The target is a phage head-tail adapter protein. The site is a mostly β-stranded surface, with hydrophobic patches beside a polar, acidic loop, and the binder is a 122-residue nanobody.

Target sequence: MNDILFFPVVTTTKDDLGQIEVSEDFTRQVFCEKKSISQNEFFQAGQNGFKPKCVLIVYSLDYQEEQKVNYNNKTYSIYRTYERDDERIELYCEVKAGG

Starting nanobody, numbered sequentially along the chain: QVQLQESGGGLVQAGGSLRLSCAASGNISLIRLMGWYRQAPGKEREFVAGITIFGRTNYADSVKGRFTISRDNAKNTVYLQMNSLKPEDTAVYYCAVGYNGFISREEDYAYWGQGTQVTVSS

Predicted structure:
């Protein structure tokens, strides 16, 4: 793997009234590999309303079930995953409107 | 702030079934980890089952094949179906949620319910 992506890290803070505020920052860097969306995946994801853009492959131990990823300065939503038997997981990514 | 409300505990005979529920409310939009832990008297709290937003599950070896975790995203509720219950399953069961990490790692859970007692008589 010779590319990188960033996963969000969720941070909690309290205001003066004890209310919890939650935020994400894309700061956890891991190695990845980009793969093109197959024609079958493009078709099946489209039937469920997703607009797939790419597959990002990371080591399974690096994935903590995040729902978003930043790759090449673009935020993607992960709409499904596929765990391979070689200790890698495929992250199927789309770009949602507004984000 | 996240609030967790467990329900469904009680007394049951060995071989019986119970279904636990945990409803989450509050600042829940970024929760990634949902799980159940249990603590029997005189024992350390232990992982029972966990589920992610994508529906991937993990189970403690002692409950595999007997317990099933599931979730209802619309209700922000996680369930634990417990079948073929044994006296060894007697414990206080805790619902827990977290933002970062892995579903079987206890320190990754940020909020915990108050617990519900499950008692399995022989």
């Amino acid at each position: 793997m010779n590319d990188i992506l960033f996963f969000p890290v969720v941070t909690t803070t309290k205001d003066d009234l004890g209310q919890i505020e939650v935020s994400e920052d894309f700061t956890r860097q891991v190695f990845c590999e980009k793969k093109s969306i197959s024609q079958n995946e493009f078709f099946q994801a489209g039937q469920n309303g997703f607009k797939p853009k790419c597959v990002l492959i990371v080591y399974s131990l690096d994935y903590q079930e995040e729902q978003k990823v930043n790759y090449n300065n673009k935020t993607y939503s992960i709409y499904r995953t596929y765990e391979r038997d070689d200790e890698r997981i495929e992250l199927y990514c789309e770009v949602k409107a507004g984000g | 702030q996240v609030q967790l409300q467990e329900s469904g505990g009680g007394l049951v005979q060995a071989g019986g079934s119970l279904r636990l529920s945990c409803a989450a409310s509050g600042n829940i939009s970024l929760i990634r980890l949902m799980g159940w832990y249990r603590q029997a008297p005189g024992k350390e709290r232990e992982f029972v089952a966990g589920i992610t937003i994508f529906g991937r599950t993990n189970y403690a070896d002692s409950v595999k094949g007997r317990f099933t975790i599931s979730r209802d995203n619309a209700k922000n509720t996680v369930y634990l179906q417990m079948n073929s219950l044994k006296p060894e399953d007697t414990a206080v069961y805790y619902c827990a949620v977290g933002y970062n990490g892995f579903i079987s790692r206890e320190e990754d859970y940020a909020y915990w319910g108050q617990g519900t007692q499950v008692t399995v008589s022989s």

All structures and effects on binding here are estimates from computation, not measurements. Each variant is built on the baseline, the best design so far, and compared with it. Substitutions are always in the nanobody, and the residues they touch are the target's.

The first variant combines L30F, Y99F and F102R. In CDR1, L30 lies against V10, V22, S23 and E24. In CDR3, Y99 covers V10, T12 and V22, and F102 rests on Y63 and Q64. The predicted outcome is a loss of affinity. No reliable pose emerges, so contacts cannot explain it, and the starting design remains the baseline.

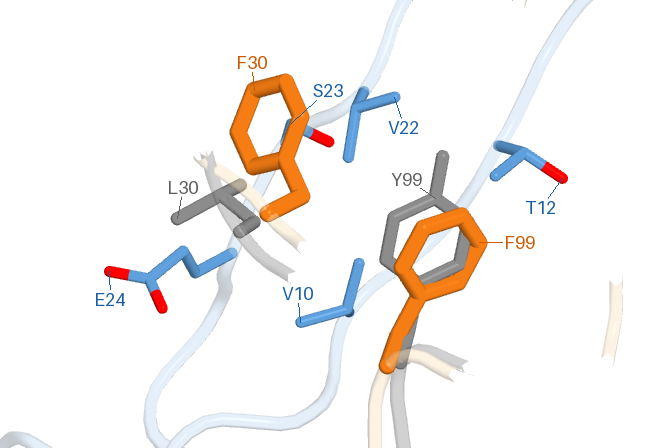
L30F and Y99F, overlaid on the baseline pose near V10, V22 and E24, with old side chains gray, new ones orange and target residues blue. Dashes in these pictures mark polar contacts in a single prediction; a bond that most other predictions lack is treated as absent in the text.

Next come L30D, T52I and F102L. Besides the packing of L30 and F102, these touch a hydrogen bond from T52, in CDR2, to E65. The modeled changes appear to impair binding, and the pose is uncertain. Placing a carboxylate near two valines and the acidic E24 is a plausible cost.

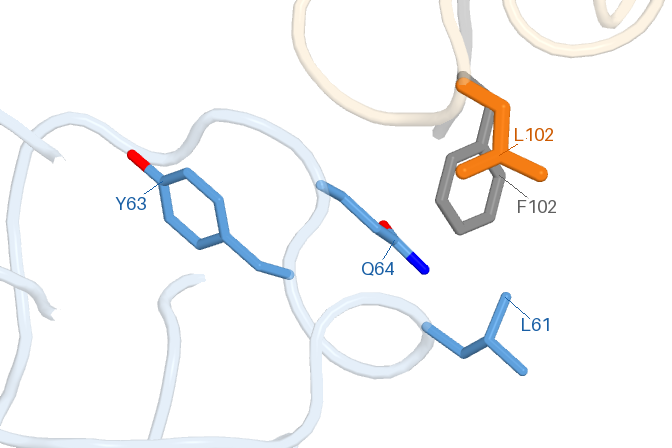
F102L, overlaid on the baseline pose near L61, Y63 and Q64.

I53Y, N100F, F102N and Y111F follow. I53 leans on Q67, N100 hydrogen-bonds to the V10 backbone, F102 meets Y63 and Q64, and Y111 grazes I20. Binding is predicted to trail the baseline's. The model gives no dependable placement, though phenylalanine cannot supply the hydrogen bond of an asparagine side chain.

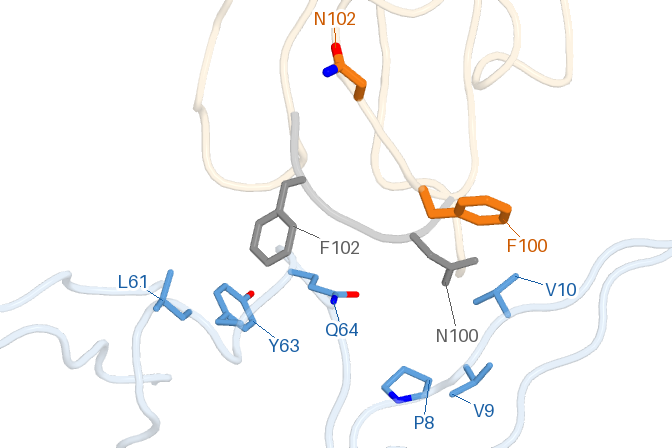
N100F and F102N near V10, Y63 and Q64.

Another variant pairs N100F and Y111F with R32E and F54Y. R32 forms a salt bridge with E66 and a hydrogen bond to the P8 backbone, while F54 sits on Q67 and I78. Affinity is predicted to fall, with no settled pose. Reversing the charge beside E65 and E66 may create repulsion.

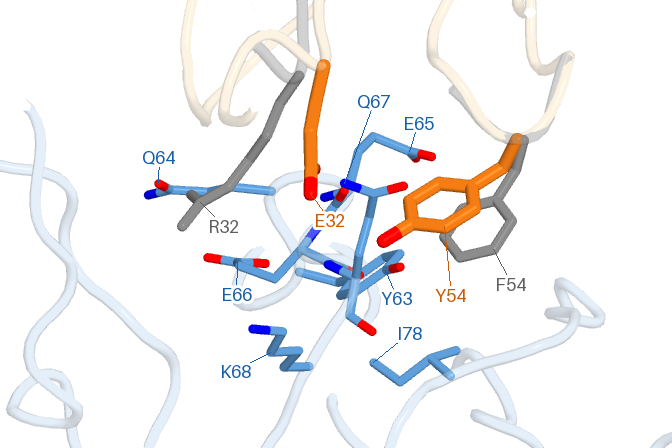
F54Y and R32E, overlaid on the baseline pose near E65, E66, Q67 and I78.

F54L, R56H and F102I alter the two phenylalanines, which rest on Q67 and I78 and on Y63 and Q64, along with the arginine that bridges E65 and E83. As modeled, they appear to weaken binding. The pose is unresolved, but a shorter, mostly neutral histidine is unlikely to sustain both salt bridges.

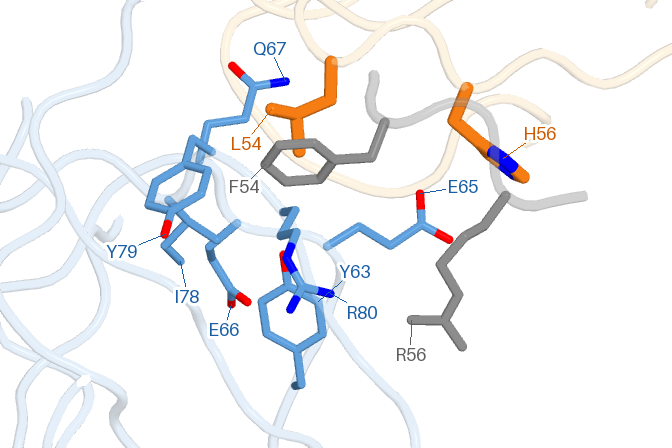
F54L and R56H near E65, Q67 and I78.

L30F, R32S and I103L come next. L30 covers V10 and the V22 to E24 stretch, R32 holds E66 and P8, and I103 has no stable contact. Predicted binding far surpasses the baseline's, and all three substitutions are carried forward.

F30 lies on V22 and E24, S32 hydrogen-bonds to Q67 and the E65 backbone, and L103 still makes no lasting contact. The neighbors also rearrange: the backbones of S29 and I31 bond to Q67, and L33 meets E65. F54 leaves Q67 to lie along I78 through T81, and N100 trades V10 for E66. A small serine may let CDR1 approach the acidic loop more closely, outweighing the lost salt bridge, although no substitution is tested alone.

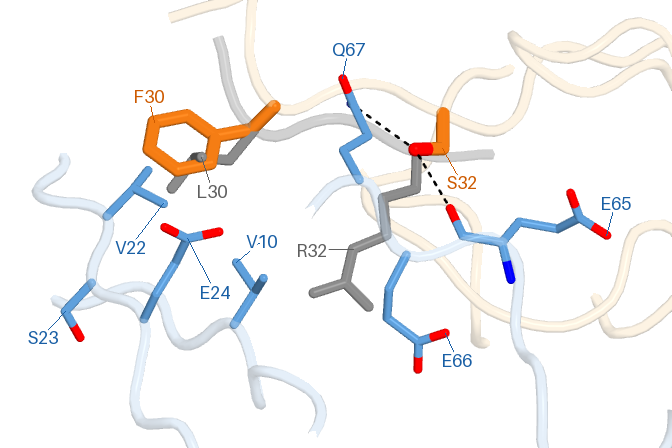
L30F and R32S near V22, E24, E65, E66 and Q67.

On this new baseline, I53R, Y99F and F102R replace side chains resting on Q67, on the V10, T12 and V22 patch, and on Q64, respectively. The predicted outcome is a large loss of affinity, without a credible pose. A long, charged arginine at 53 may fit poorly where CDR1 also meets Q67.

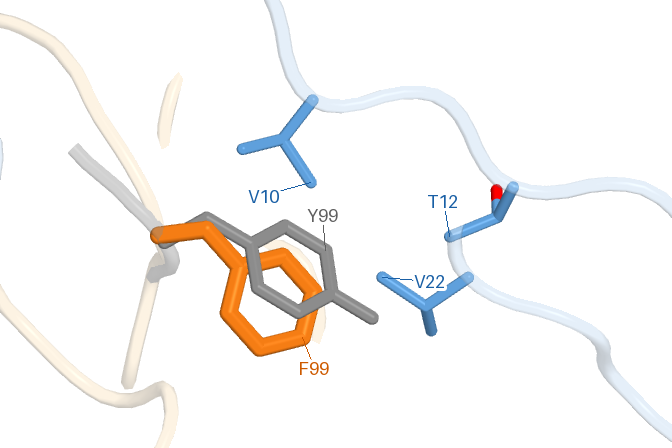
Y99F, overlaid on the baseline pose near V10, T12 and V22.

F30Y, I31L and Y111L change the ring on V22 and E24, the residue whose backbone bonds to Q67, and a marginal contact with I20. In the model they appear to impair binding severely. No trustworthy pose explains why such conservative changes cost so much.

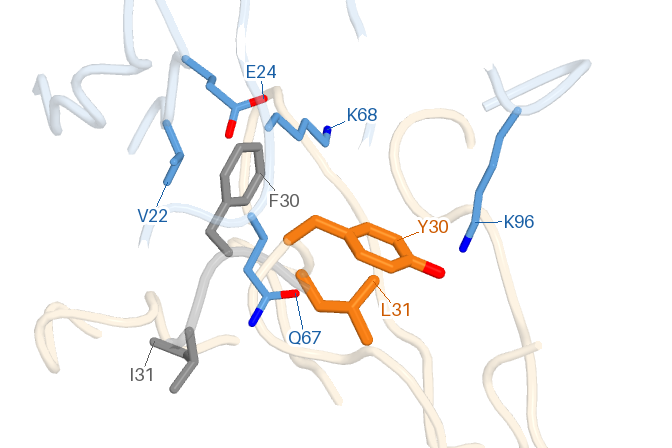
F30Y and I31L near V22, E24 and Q67.

The next set is F30I, S32N, L33F and F54L. F30 covers V22 and E24, S32 bonds to E65 and Q67, L33 touches E65, and F54 lines I78 through T81. Binding is expected to fall far behind the baseline's, and the placement is unclear. Enlarging both 32 and 33 could crowd the acidic loop.

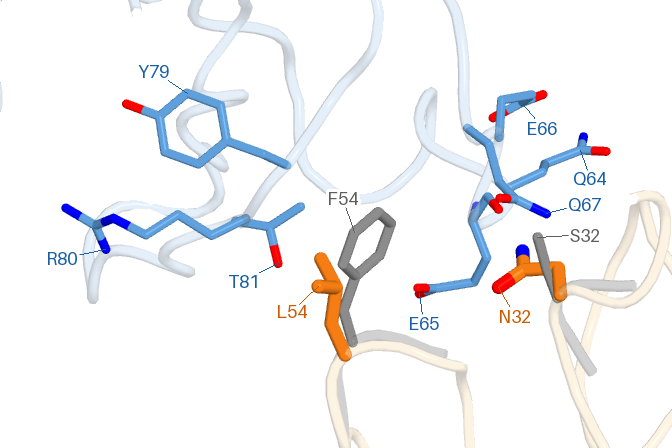
F54L and S32N, overlaid on the baseline pose near E65, Q67 and R80.

F30S, S32F, Y99N and F102Y affect both aromatics on V22, the serine bonded to E65 and Q67, and the ring on Q64. A steep drop in affinity is predicted, with no convincing pose. The hydrophobic patch probably loses its cover, while position 32 gains bulk and loses its hydroxyl.

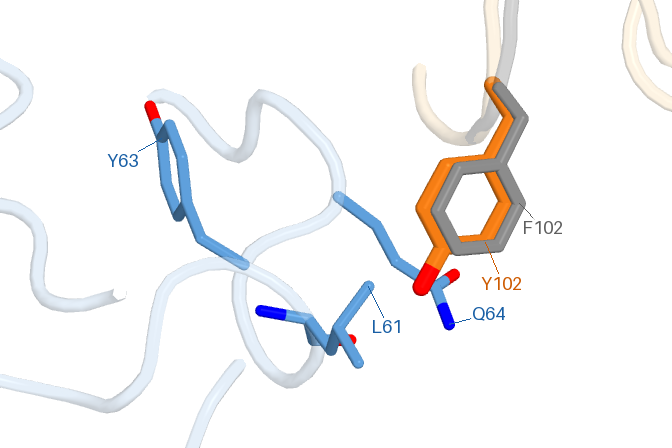
F102Y, overlaid on the baseline pose near L61, Y63 and Q64.

Y99F and F102R return, now with A110V. Y99 covers V10, T12 and V22, F102 touches Q64, and A110 makes no steady contact. The modeled changes appear to leave binding about the same, so the baseline stands. F99 keeps the tyrosine's contacts, suggesting that the hydroxyl is dispensable. R102 hydrogen-bonds to the backbones of L61 and Y63, Y111 settles on I20, and V110 stays off the interface. This tolerance points toward I53R as the liability in the earlier combination, though that one also lacks A110V.

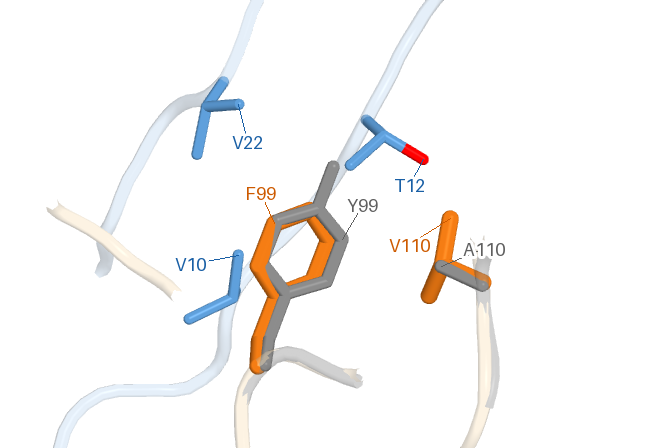
Y99F and A110V, with V10, T12 and V22.

Y99I, N100L and F102H alter the CDR3 side chains on the V10 patch, E66 and Q64. Predicted binding trails the baseline's. I99 reaches only V10, L100 touches V10 and E66, H102 has no persistent partner, and the bond from S29 to Q67 disappears. Isoleucine seems unable to span the surface that an aromatic ring covers.

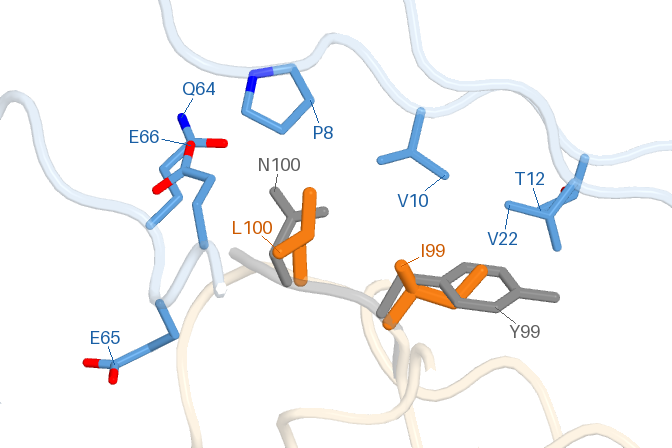
N100L and Y99I near V10, T12, V22 and E66.

F30Y, S32D, G101T and F102N involve the ring on V22 and E24, the serine at E65 and Q67, and two neighbors of Q64, with G101 bonding to it backbone to backbone. The prediction is a large loss of affinity. The pose is unreliable, but aspartate may repel E65, and threonine may hinder the close approach that glycine allows.

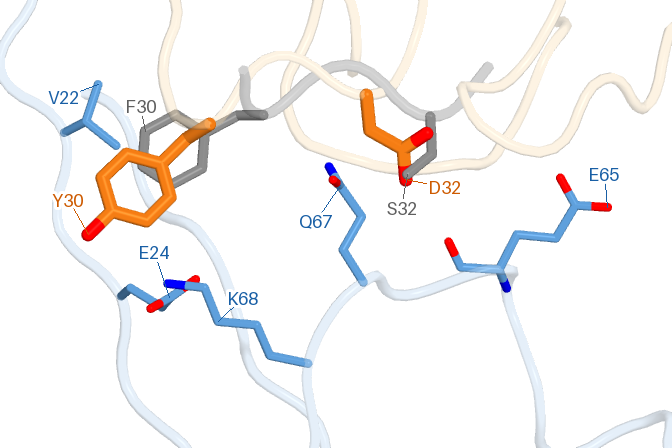
F30Y and S32D near V22, E24, E65 and Q67.

S32R and L33T, both at residues touching E65, are combined with Y99F and F102R, at the V10 patch and Q64. As modeled, this appears to damage binding badly and leaves no firm pose. Because the CDR3 pair is tolerated alongside A110V, suspicion falls on CDR1, where restoring arginine may undo the close fit.

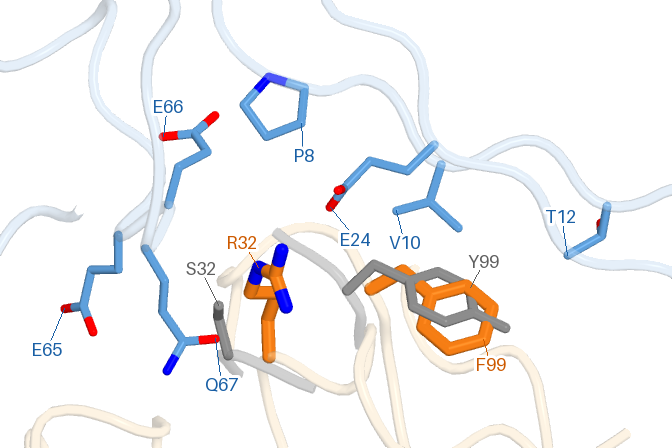
Y99F and S32R near V10, T12, E65 and Q67.

In T52K, F54L, G101V and F102V, the original residues bond to E65, line I78 through T81, bond to the Q64 backbone and rest on Q64, respectively. Binding is predicted to lag far behind the baseline's, with the placement in doubt. A branched residue again replaces G101, and lysine may be too long for position 52 despite its complementary charge.

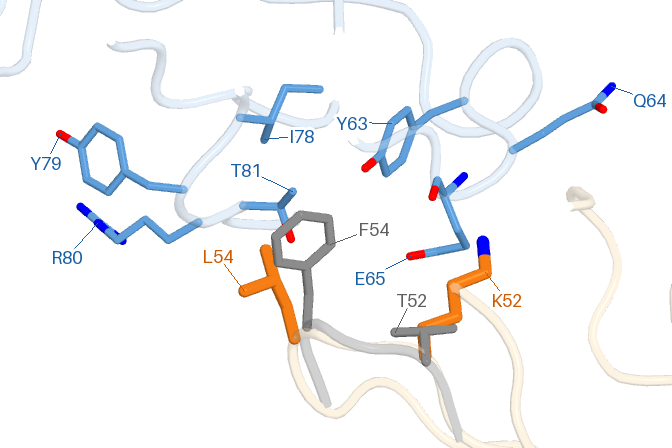
F54L and T52K, overlaid on the baseline pose near E65, I78 and R80.

I28T, F54L, F102R and A110V follow. F54 lies along I78 through T81 and F102 on Q64, while I28 and A110 lack steady contacts. The predicted outcome is a gain of affinity, and this variant becomes the baseline. L54 retains I78, Y79 and R80, R102 again bonds to the L61 and Y63 backbones, and T52 loses its hydrogen bond to E65. Neither T28 nor V110 engages the target.

Arginine suits exposed backbone carbonyls, but F102R and A110V also occur in the neutral variant. The difference may therefore lie in I28T, F54L or keeping Y99, and the contacts do not settle which. Evidently leucine at 54 can be accommodated, despite its presence in earlier losses.

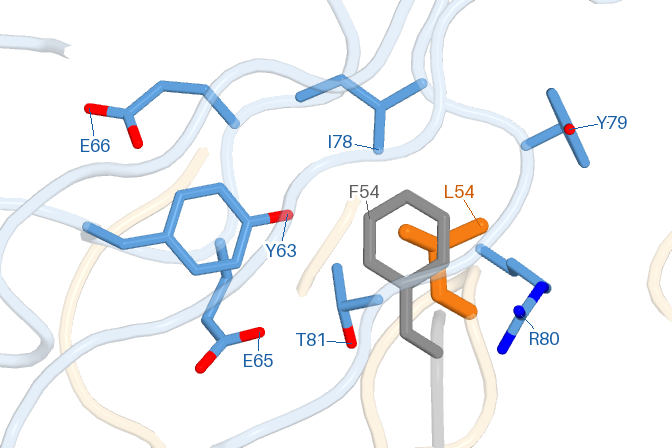
F54L near I78, Y79, R80 and T81.

S29Q, F30N, S32K and L54I change a glancing contact with Q67, the ring on V22 and E24, the serine at E65 and Q67, and the leucine on I78 through R80. They appear to impair modeled binding greatly, with no clear pose. Losing the ring and lengthening residue 32 are both plausible causes.

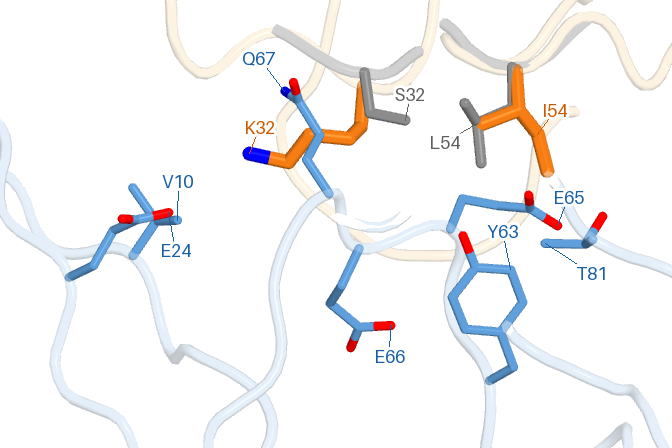
S32K and L54I, overlaid on the baseline pose near E65, E66 and Q67.

The best design overall carries I28T, L30F, R32S, F54L, F102R, I103L and A110V. It is predicted to bind far better than the starting nanobody, with moderate confidence in the modeled interface.

Final sequence: QVQLQESGGGLVQAGGSLRLSCAASGNTSFISLMGWYRQAPGKEREFVAGITILGRTNYADSVKGRFTISRDNAKNTVYLQMNSLKPEDTAVYYCAVGYNGRLSREEDYVYWGQGTQVTVSS

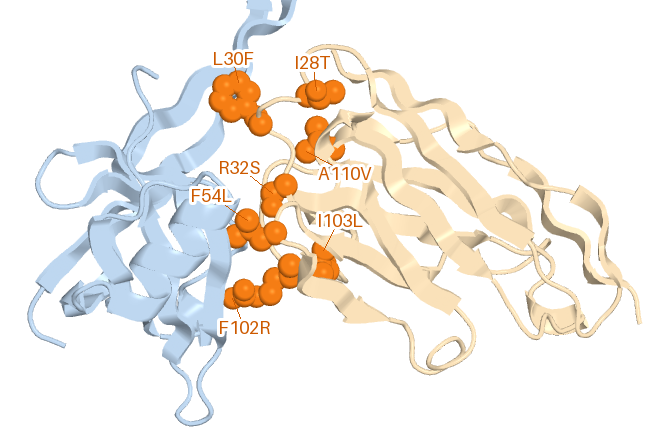
The final complex, with the target pale blue, the nanobody pale orange and side chains that differ from the start as orange spheres.

The predictions favor a binder that fits closely against the target's Y63 to Q67 loop while covering the strands beside it. At that loop, they favor a small hydroxyl side chain at nanobody position 32, backbone hydrogen bonds from I31 and G101, and compact residues at 33, 52 and 53. R56 supplies the positive charge for E65 and E83, and arginine at 102 can reach the L61 and Y63 backbones. On the strands, the preference is for phenylalanine at 30 over V22 and E24, an aromatic at 99 over V10 and T12, and leucine or phenylalanine at 54 along I78 through R80.

The modeled results argue against bulk or charge at 32, branching at 101, long basic residues at 52 or 53, and small or polar replacements for the rings at 30 and 99. Since every variant changes several positions at once, these preferences remain inferences.